Student: The target is the archaeal protein H8D38_04480, or possibly one domain of it. What site does this minibinder cover?

Target sequence: MNEEDKKLLLKLAREAIVTHFKRQEPNINDVMHLNEEQGVFVTLHKNKQLRGCIGFPEPIMSLYKAVIEAAREAAFGDPRFPLLTKDELRDVEIEISVITVPELIKVNDSTEYTKNISIGRNGLIIRSVHGSGLLLPQVAIEHNFTVGQFLNCLCQKAGLPFSAWEDLNNQIYKFQAEVFSE

Starting binder: RLRKFSAEEIIGAFRAFFKELRENNIKFSSSGFNSEQIEALRDFLRNVLGLSDDEVDNVVERFQRLYAFAQ

This is the structural model for those sequences.
């Protein structure tokens, strides 16, 4: 994705939040060409800390529509945080992650995960009857994780034991992301 | 026969659930979606939205594929 389109999507994400306070829709005239169906996450940071992160991992709507919805969900629909207030907006930084379709990592035993996961390149999803979680690829770089540490953190985020990834009944998916921020 | 919900309907159901939790001052403490939260979602879909057991199963199964909170 070129740098101008990244800037347009970041501006759109911020407009989606601002217009929500006004009960209006954002202007889409400059972004309607960004209509490929792609998975996306919008991350809000406040004071360098997570303030909300919601996304649609499957490519179920046009990219520009997905950015609008994900931005509003990250601000107003993330159950881990209170509703974003208008006063918080000046302290919020927006990050967008456009992702590839998640693919199941097929292994015969859990020791094979290290050769199937590339730190800094792959994001991960765990899906279990007891919980689910998702980590974007930049998280592993920010924390200097090994593959094992990344998997442990993924399980923790899903509310599972740290070693739950060793149980092959738990499904682990990988994806890649193009990440850009204000 | 089998009723399939659109992605918009699934996302809407989750928005309604989270709104209900917030209005009842029920905090979501996990950074993921654990089994207790899954059961609370099932109860909401059944008792508040009036969904059948098969419909509830469908919505819950699709949650992880269509809507996620991360990091």
């Amino acid at each position: 994705m070129n740098e101008e389109d990244k800037k347009l999507l970041l501006k759109l994400a911020r407009e989606a939040i601002v217009t929500h306070f006004k009960r209006q829709e954002p202007n889409i005239n400059d972004v309607m060409h960004l209509n490929e169906e792609q998975g996306v996450f919008v991350t809000l940071h406040k004071n360098k800390q997570l303030r909300g992160c919601i996304g649609f991992p499957e490519p179920i709507m046009s990219l520009y529509k997905a950015v609008i919805e994900a931005a509003r969900e990250a601000a107003f629909g993330d159950p881990r945080f209170p509703l974003l207030t208008k006063d918080e907006l000046r302290d919020v930084e927006i990050e967008i992650s456009v992702i590839t379709v998640p693919e199941l990592i097929k292994v015969n035993d859990s020791t094979e995960y290290t050769k199937n996961i590339s730190i800094g390149r792959n994001g991960l999803i765990i899906r279990s009857v007891h919980g689910s979680g998702l980590l974007l690829p930049q998280v592993a770089i920010e924390h200097n994780f090994t593959v094992g540490q990344f998997l442990n953190c993924l399980c923790q985020k899903a509310g599972l034991p740290f070693s739950a990834w060793e149980d092959l009944n738990n499904q682990i998916y990988k994806f890649q992301a193009e990440v850009f921020s204000e | 026969r089998l009723r399939k919900f659109s992605a918009e309907e699934i996302i809407g159901a989750f928005r309604a659930f989270f709104k209900e939790l917030r209005e009842n001052n029920i905090k979501f403490s996990s950074s993921g979606f654990n089994s207790e939260q899954i059961e609370a979602l099932r109860d909401f879909l059944r008792n508040v939205l009036g969904l059948s057991d098969d419909e509830v199963d469908n919505v819950v199964e699709r949650f992880q594929r269509l809507y996620a909170f991360a990091q």

Tutor: It covers target strands bearing F41, C53 to F56 and L134, the helix bearing E69 and E73, and the loop around P79 and R80. All structures and outcomes here are computed, with no measured affinity behind them. Each round is compared with the template, the best design so far. Substituted residues are the binder's, and the partners they touch are the target's.

Student: What about F33R+R65Q? F33, in helix 2, makes a backbone hydrogen bond with S132; R65, in helix 3, grazes P57, E58 and R127.

Tutor: It ranks far worse. No reliable binding arrangement emerges, so neither substitution can be singled out.

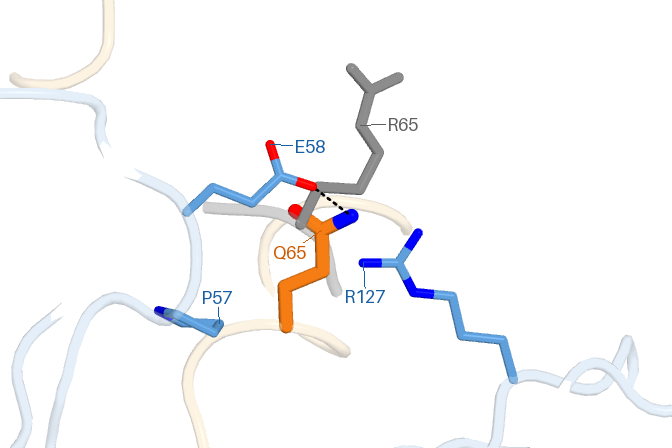
R65Q near target P57, E58 and R127, with the old side chain gray, the new orange and target residues blue. Here and below, any dashes link polar atoms that lie close in one sampled model; some don't hold up in repeat predictions, and the text doesn't count them.

Student: And R1Q+A68G+A70G? R1 is free of the target. In the C-terminal tail, A68 touches F41 and P57, and A70 touches F41 and L134.

Tutor: The ranking is about the same. The glycines lose those contacts but keep backbone bonds to G55 and C53, and G70 trades one with R80 for one with L136. Backbone pairing may matter more here than methyl groups.

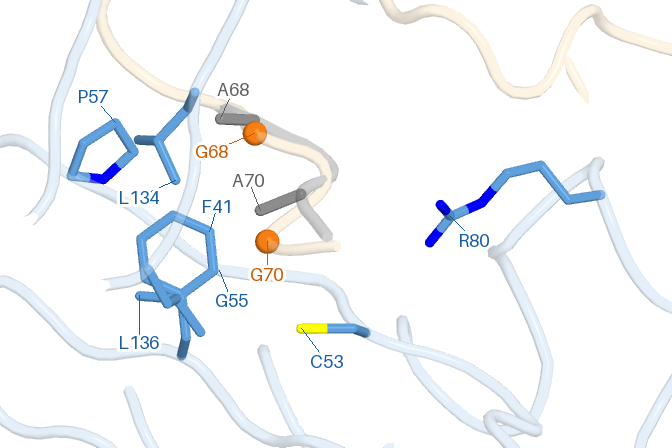
A68G and A70G among target F41, C53, G55 and L134.

Student: Y67F+F69A? In the tail, Y67 touches I54 and F56 and hydrogen-bonds to E73; F69 sits against I54, P79 and R80.

Tutor: Far worse, with no dependable placement. Losing a whole ring at 69 seems costlier than losing a hydroxyl, but that is inference.

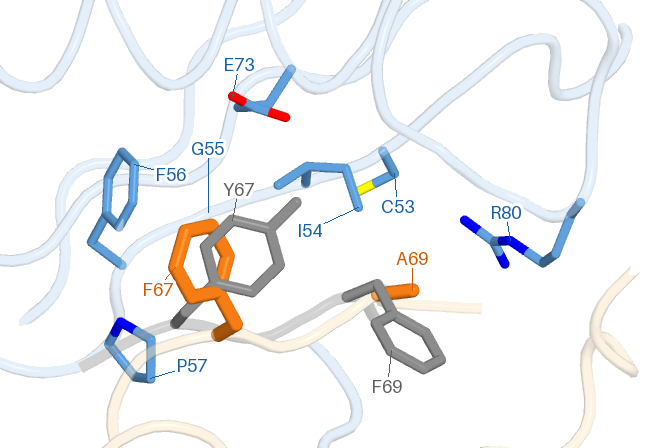
Y67F and F69A near target I54, F56, E73 and R80.

Student: R65K+L66A? R65 has those glancing contacts, and L66 leans on I60.

Tutor: This ranks worse, and its position is uncertain. Lysine keeps the charge, so lost hydrophobic contact at 66 is a plausible cause.

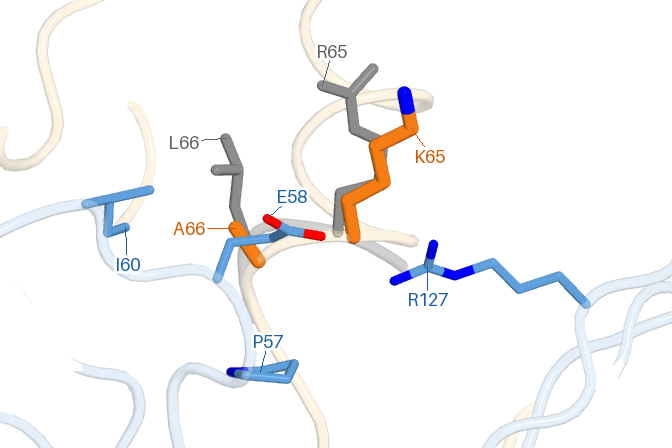
R65K and L66A near target P57, E58, I60 and R127.

Student: R15K+F69D? R15, in helix 1, forms salt bridges with E69 and E73, and F69 lies against I54, P79 and R80.

Tutor: The pair ranks far worse and finds no trustworthy pose. Aspartate probably suits the nonpolar I54 and P79 poorly.

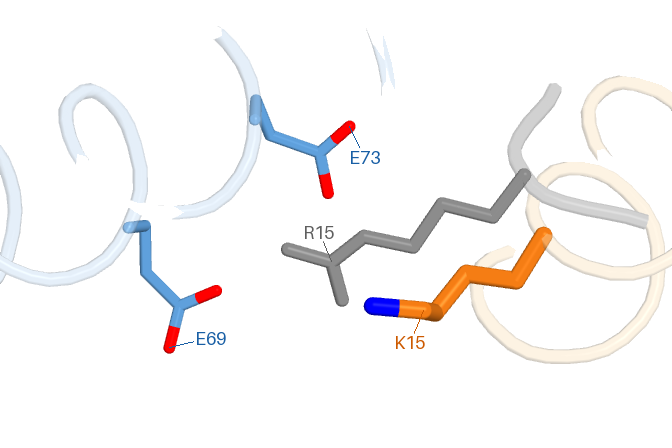
R15K by target E69 and E73, with the variant overlaid on the earlier pose.

Student: A7N+D53E+A70G? A7, in helix 1, touches I60, the binder's D53 has no lasting partner, and A70 meets F41 and L134.

Tutor: It ranks better and becomes the template. N7 still touches I60, G70 bonds to the C53 and L136 backbones, and the binder's A68 reaches L134. The tail may sit closer, though A70G brought no gain in its earlier combination.

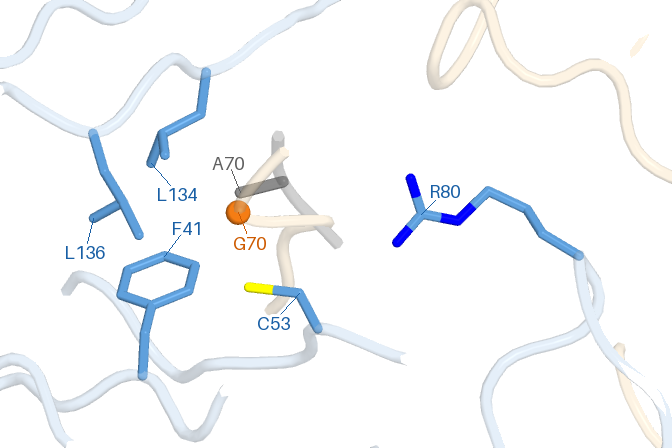
A70G among target F41, C53, R80, L134 and L136.

Student: S35Q+Y67V? S35, in helix 2, rests on H130 and bonds to its backbone; Y67 contacts I54, F56 and E73.

Tutor: Better again, so both carry forward. Q35 adds a hydrogen bond to H130, while V67 touches only F56. The tyrosine's bond to E73 appears dispensable, which points toward F69A in that earlier loss.

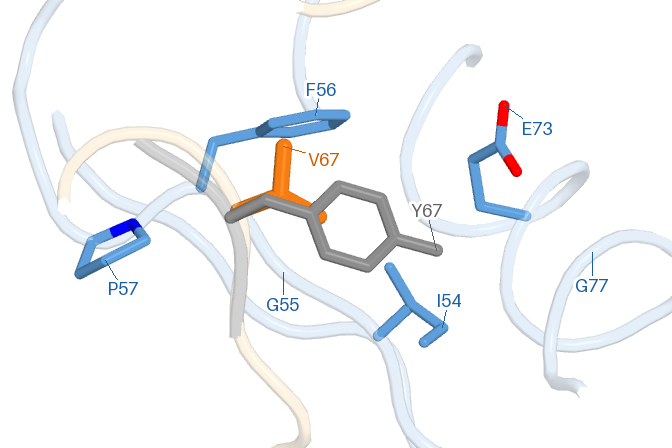
Y67V near target I54, F56 and E73.

Student: S30E+I38Q+R65E? S30, in a loop, brushes R80 and K157; I38, in helix 2, brushes H130 and G131; R65 lies near the like-charged R127.

Tutor: That ranks worse. The new residues only skim the target, and the binder's S31 loses R80 and K157. E65 relieves one repulsion but approaches the acidic E58, perhaps creating another.

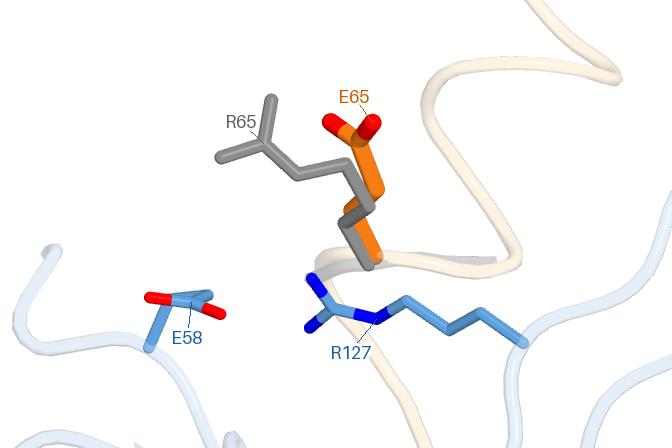
R65E near target E58 and R127.

Student: F18V+S29D? F18, in helix 1, rests on P79; the loop residue S29 has no stable contact.

Tutor: This ranks better and is the new template. V18 meets G77 and P79, D29 grazes R80, and the binder's F14, R22 and F28 gain contacts with P79 or P82. A smaller side chain may let helix 1 settle against that loop.

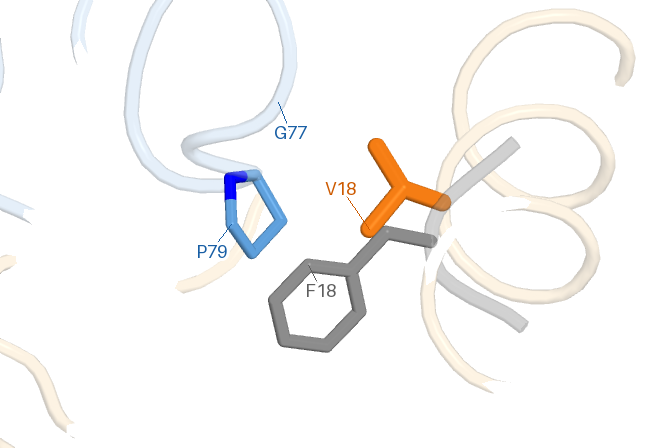
F18V beside target G77 and P79.

Student: R15N+Q35H? R15 pairs with E69 and E73, and Q35 bonds to the H130 backbone.

Tutor: The ranking holds about level. N15 hydrogen-bonds to E73, and H35 keeps the backbone bond. The salt bridges seem replaceable, making F69D the likelier problem beside R15K.

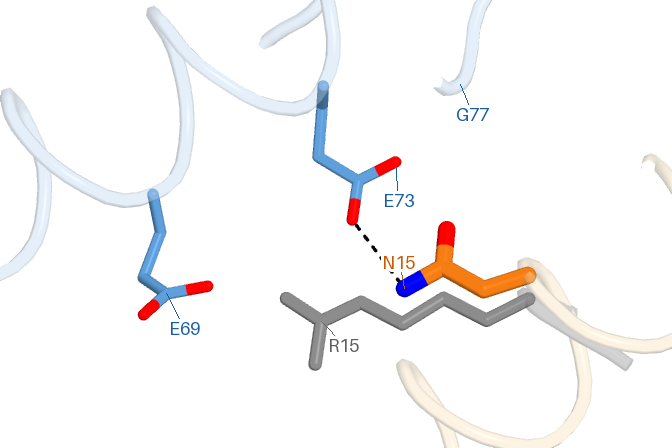
R15N near target E69, E73 and G77.

Student: R22Q+A68L+F69V? R22, in helix 1, bonds to the F76, D78 and F81 backbones and touches P82 and L83. A68 meets F41, P57 and L134; F69 meets I54, P79 and R80.

Tutor: Together they rank far worse. Q22 keeps only F76 and L83, V69 loses P79, and L68 extends to I125, possibly crowding the tail. Any of these could contribute.

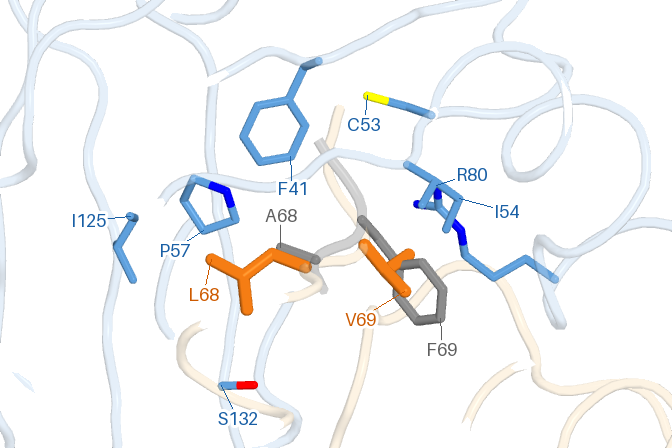
A68L and F69V among target F41, I54, P57, R80 and I125.

Student: V18A+S30F+F69Y? V18 touches G77 and P79, S30 skims R80, and F69 has its usual partners.

Tutor: Also far worse. F30 lies against R80 and Y69 keeps the same neighbours, but A18 loses contact and the binder's R22 loses its D78 and F81 bonds. Alanine may be too small, or the added hydroxyl poorly accommodated.

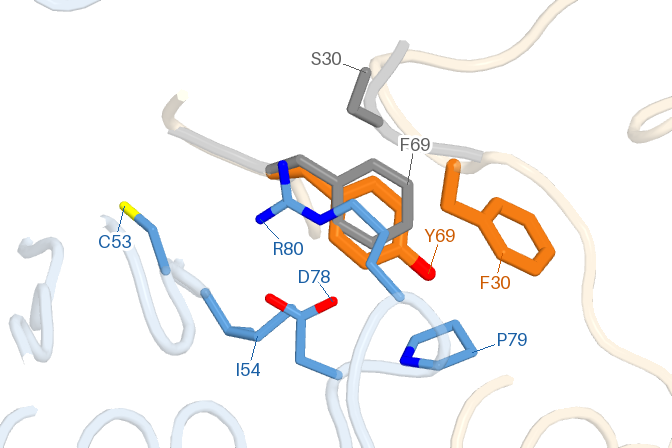
F69Y and S30F near target I54, P79 and R80.

Student: F14W+I38L? F14, in helix 1, touches P79, and I38 hardly reaches H130 and G131.

Tutor: It ranks about equally. W14 keeps P79 and bonds to the G77 backbone, while L38 stays marginal. There seems to be room for a larger ring, without benefit.

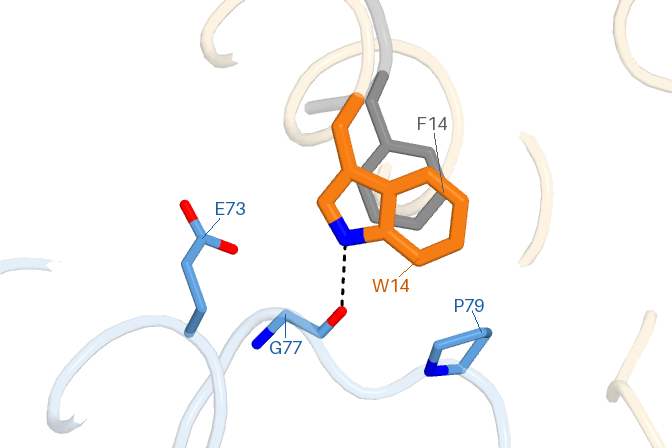
F14W near target E73, G77 and P79.

Student: Q35A+V67R? Q35 has its backbone bond to H130, and V67 rests on F56.

Tutor: The result ranks worse. A35 keeps that bond, and R67 adds I54, a salt bridge with E73 and a bond to G77. These contacts don't explain the decline.

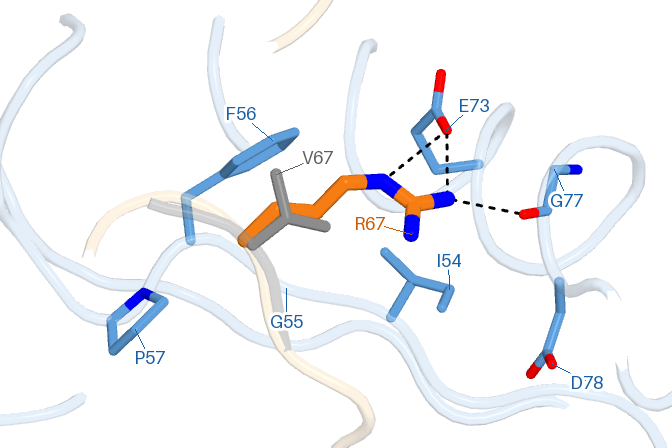
V67R near target I54, F56, E73 and G77.

Student: K27E+F33Y+A68D? K27, in a loop, grazes P79 and R80; F33 bonds to the S132 backbone; A68 sits among F41, P57 and L134.

Tutor: It ranks worse. E27 loses contact, while Y33 and D68 keep their partners. Placing a carboxylate among those nonpolar side chains is probably costly.

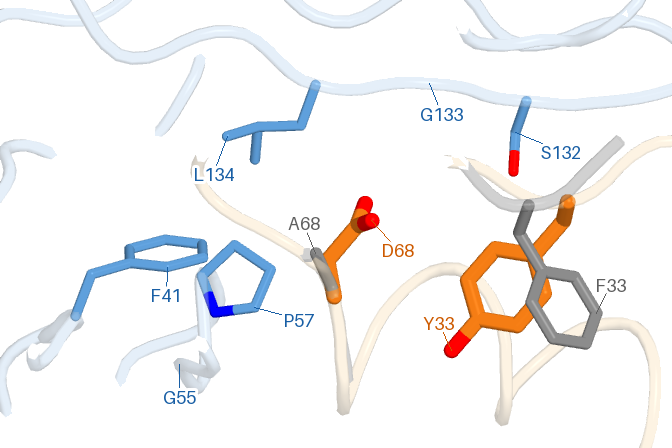
A68D and F33Y near target F41, P57, S132 and L134.

Student: N34M+Q37F+A68G? In helix 2, N34 skims H130, G131, A158 and G159, and Q37 has no regular partner. A68 occupies that nonpolar spot.

Tutor: This combination ranks better and becomes the template. M34 meets A158, F37 meets P79, and the binder's F33 gains P79 and R80, although its F14 and F28 lose P79. G68 keeps the G55 bond. Since A68G brought no gain earlier, helix 2's new hydrophobic contacts are the likelier cause.

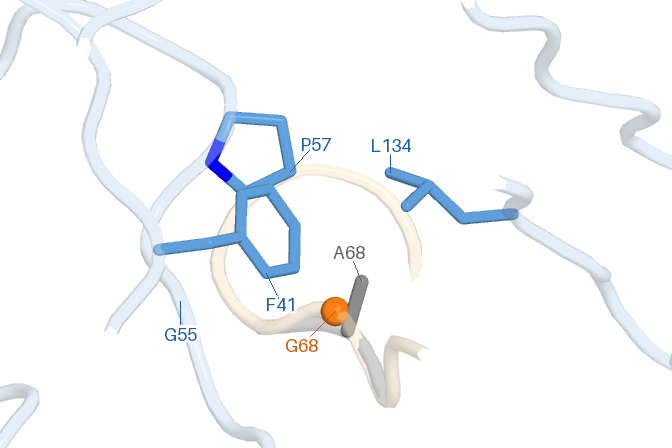
A68G among target F41, G55, P57 and L134.

Student: G12E+S30K+I38V? None of these now touches the target consistently.

Tutor: The ranking is essentially unchanged. Only K30 grazes the target, at R80 and F81, so these positions seem peripheral.

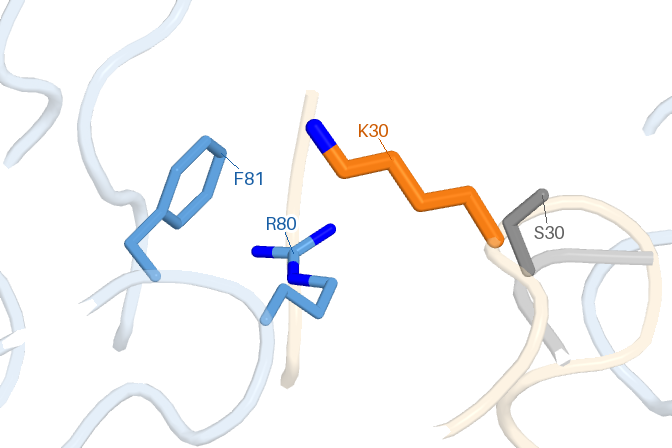
S30K near target R80 and F81.

Student: R1Q+F14Y+K27E? R1 and K27 are clear of the target, and F14 brushes E73 and G77.

Tutor: It ranks much the same. Q1 and E27 stay clear, and Y14 bonds to the G77 backbone, apparently adding little, as with tryptophan.

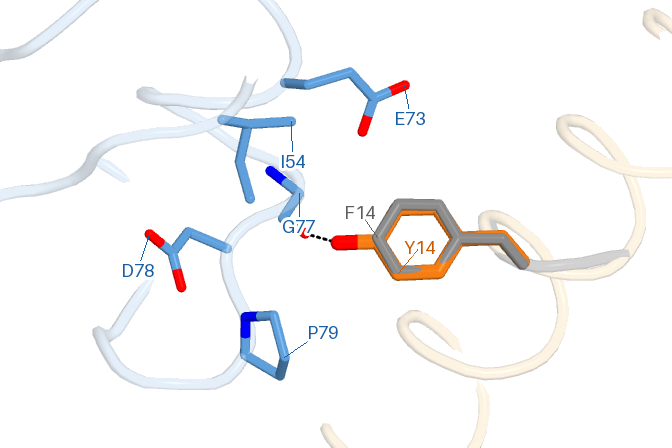
F14Y near target E73, G77 and P79.

Student: Which design is best overall?

Tutor: The one carrying A7N+F18V+S29D+N34M+S35Q+Q37F+D53E+Y67V+A68G+A70G. It ranks far better than the start, with a confidently predicted interface.

Its sequence: RLRKFSNEEIIGAFRAFVKELRENNIKFDSSGFMQEFIEALRDFLRNVLGLSEDEVDNVVERFQRLVGFGQ

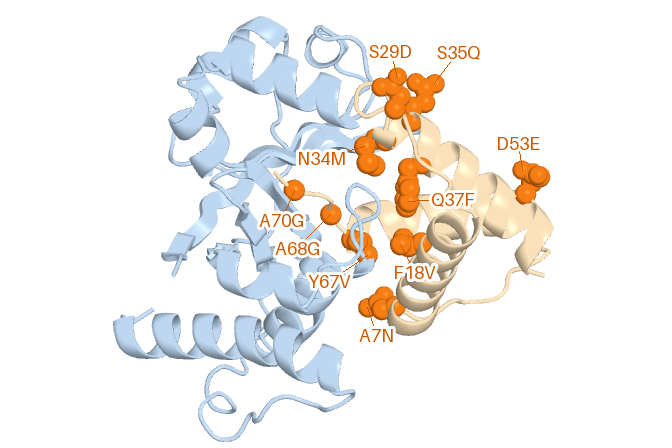
The final complex, target pale blue and binder pale orange, with side chains changed from the start as orange spheres.

Student: What does this target want from a binder?

Tutor: The predictions favor a tail whose backbone pairs with the target's C53 and G55, with glycine or alanine at binder positions 68 and 70. Between them, they favor phenylalanine against I54, P79 and R80: every variant replacing F69 ranks far worse, though always alongside other substitutions. Hydrophobic L66 and V67 cover the target's I60 and F56.

Around the target's P79 loop, they favor valine at 18, an arginine at 22 that bonds to the backbone, and aromatic rings at 33 and 37, with M34 reaching A158 nearby. Position 15 can meet E73 with arginine or asparagine.

They argue against bulk or charge at 68, arginine at 67 and alanine at 18 or 66. Variants replacing R65 also rank worse, despite its closeness to R127. Extra hydrogen bonds or salt bridges do not by themselves promise stronger predicted binding.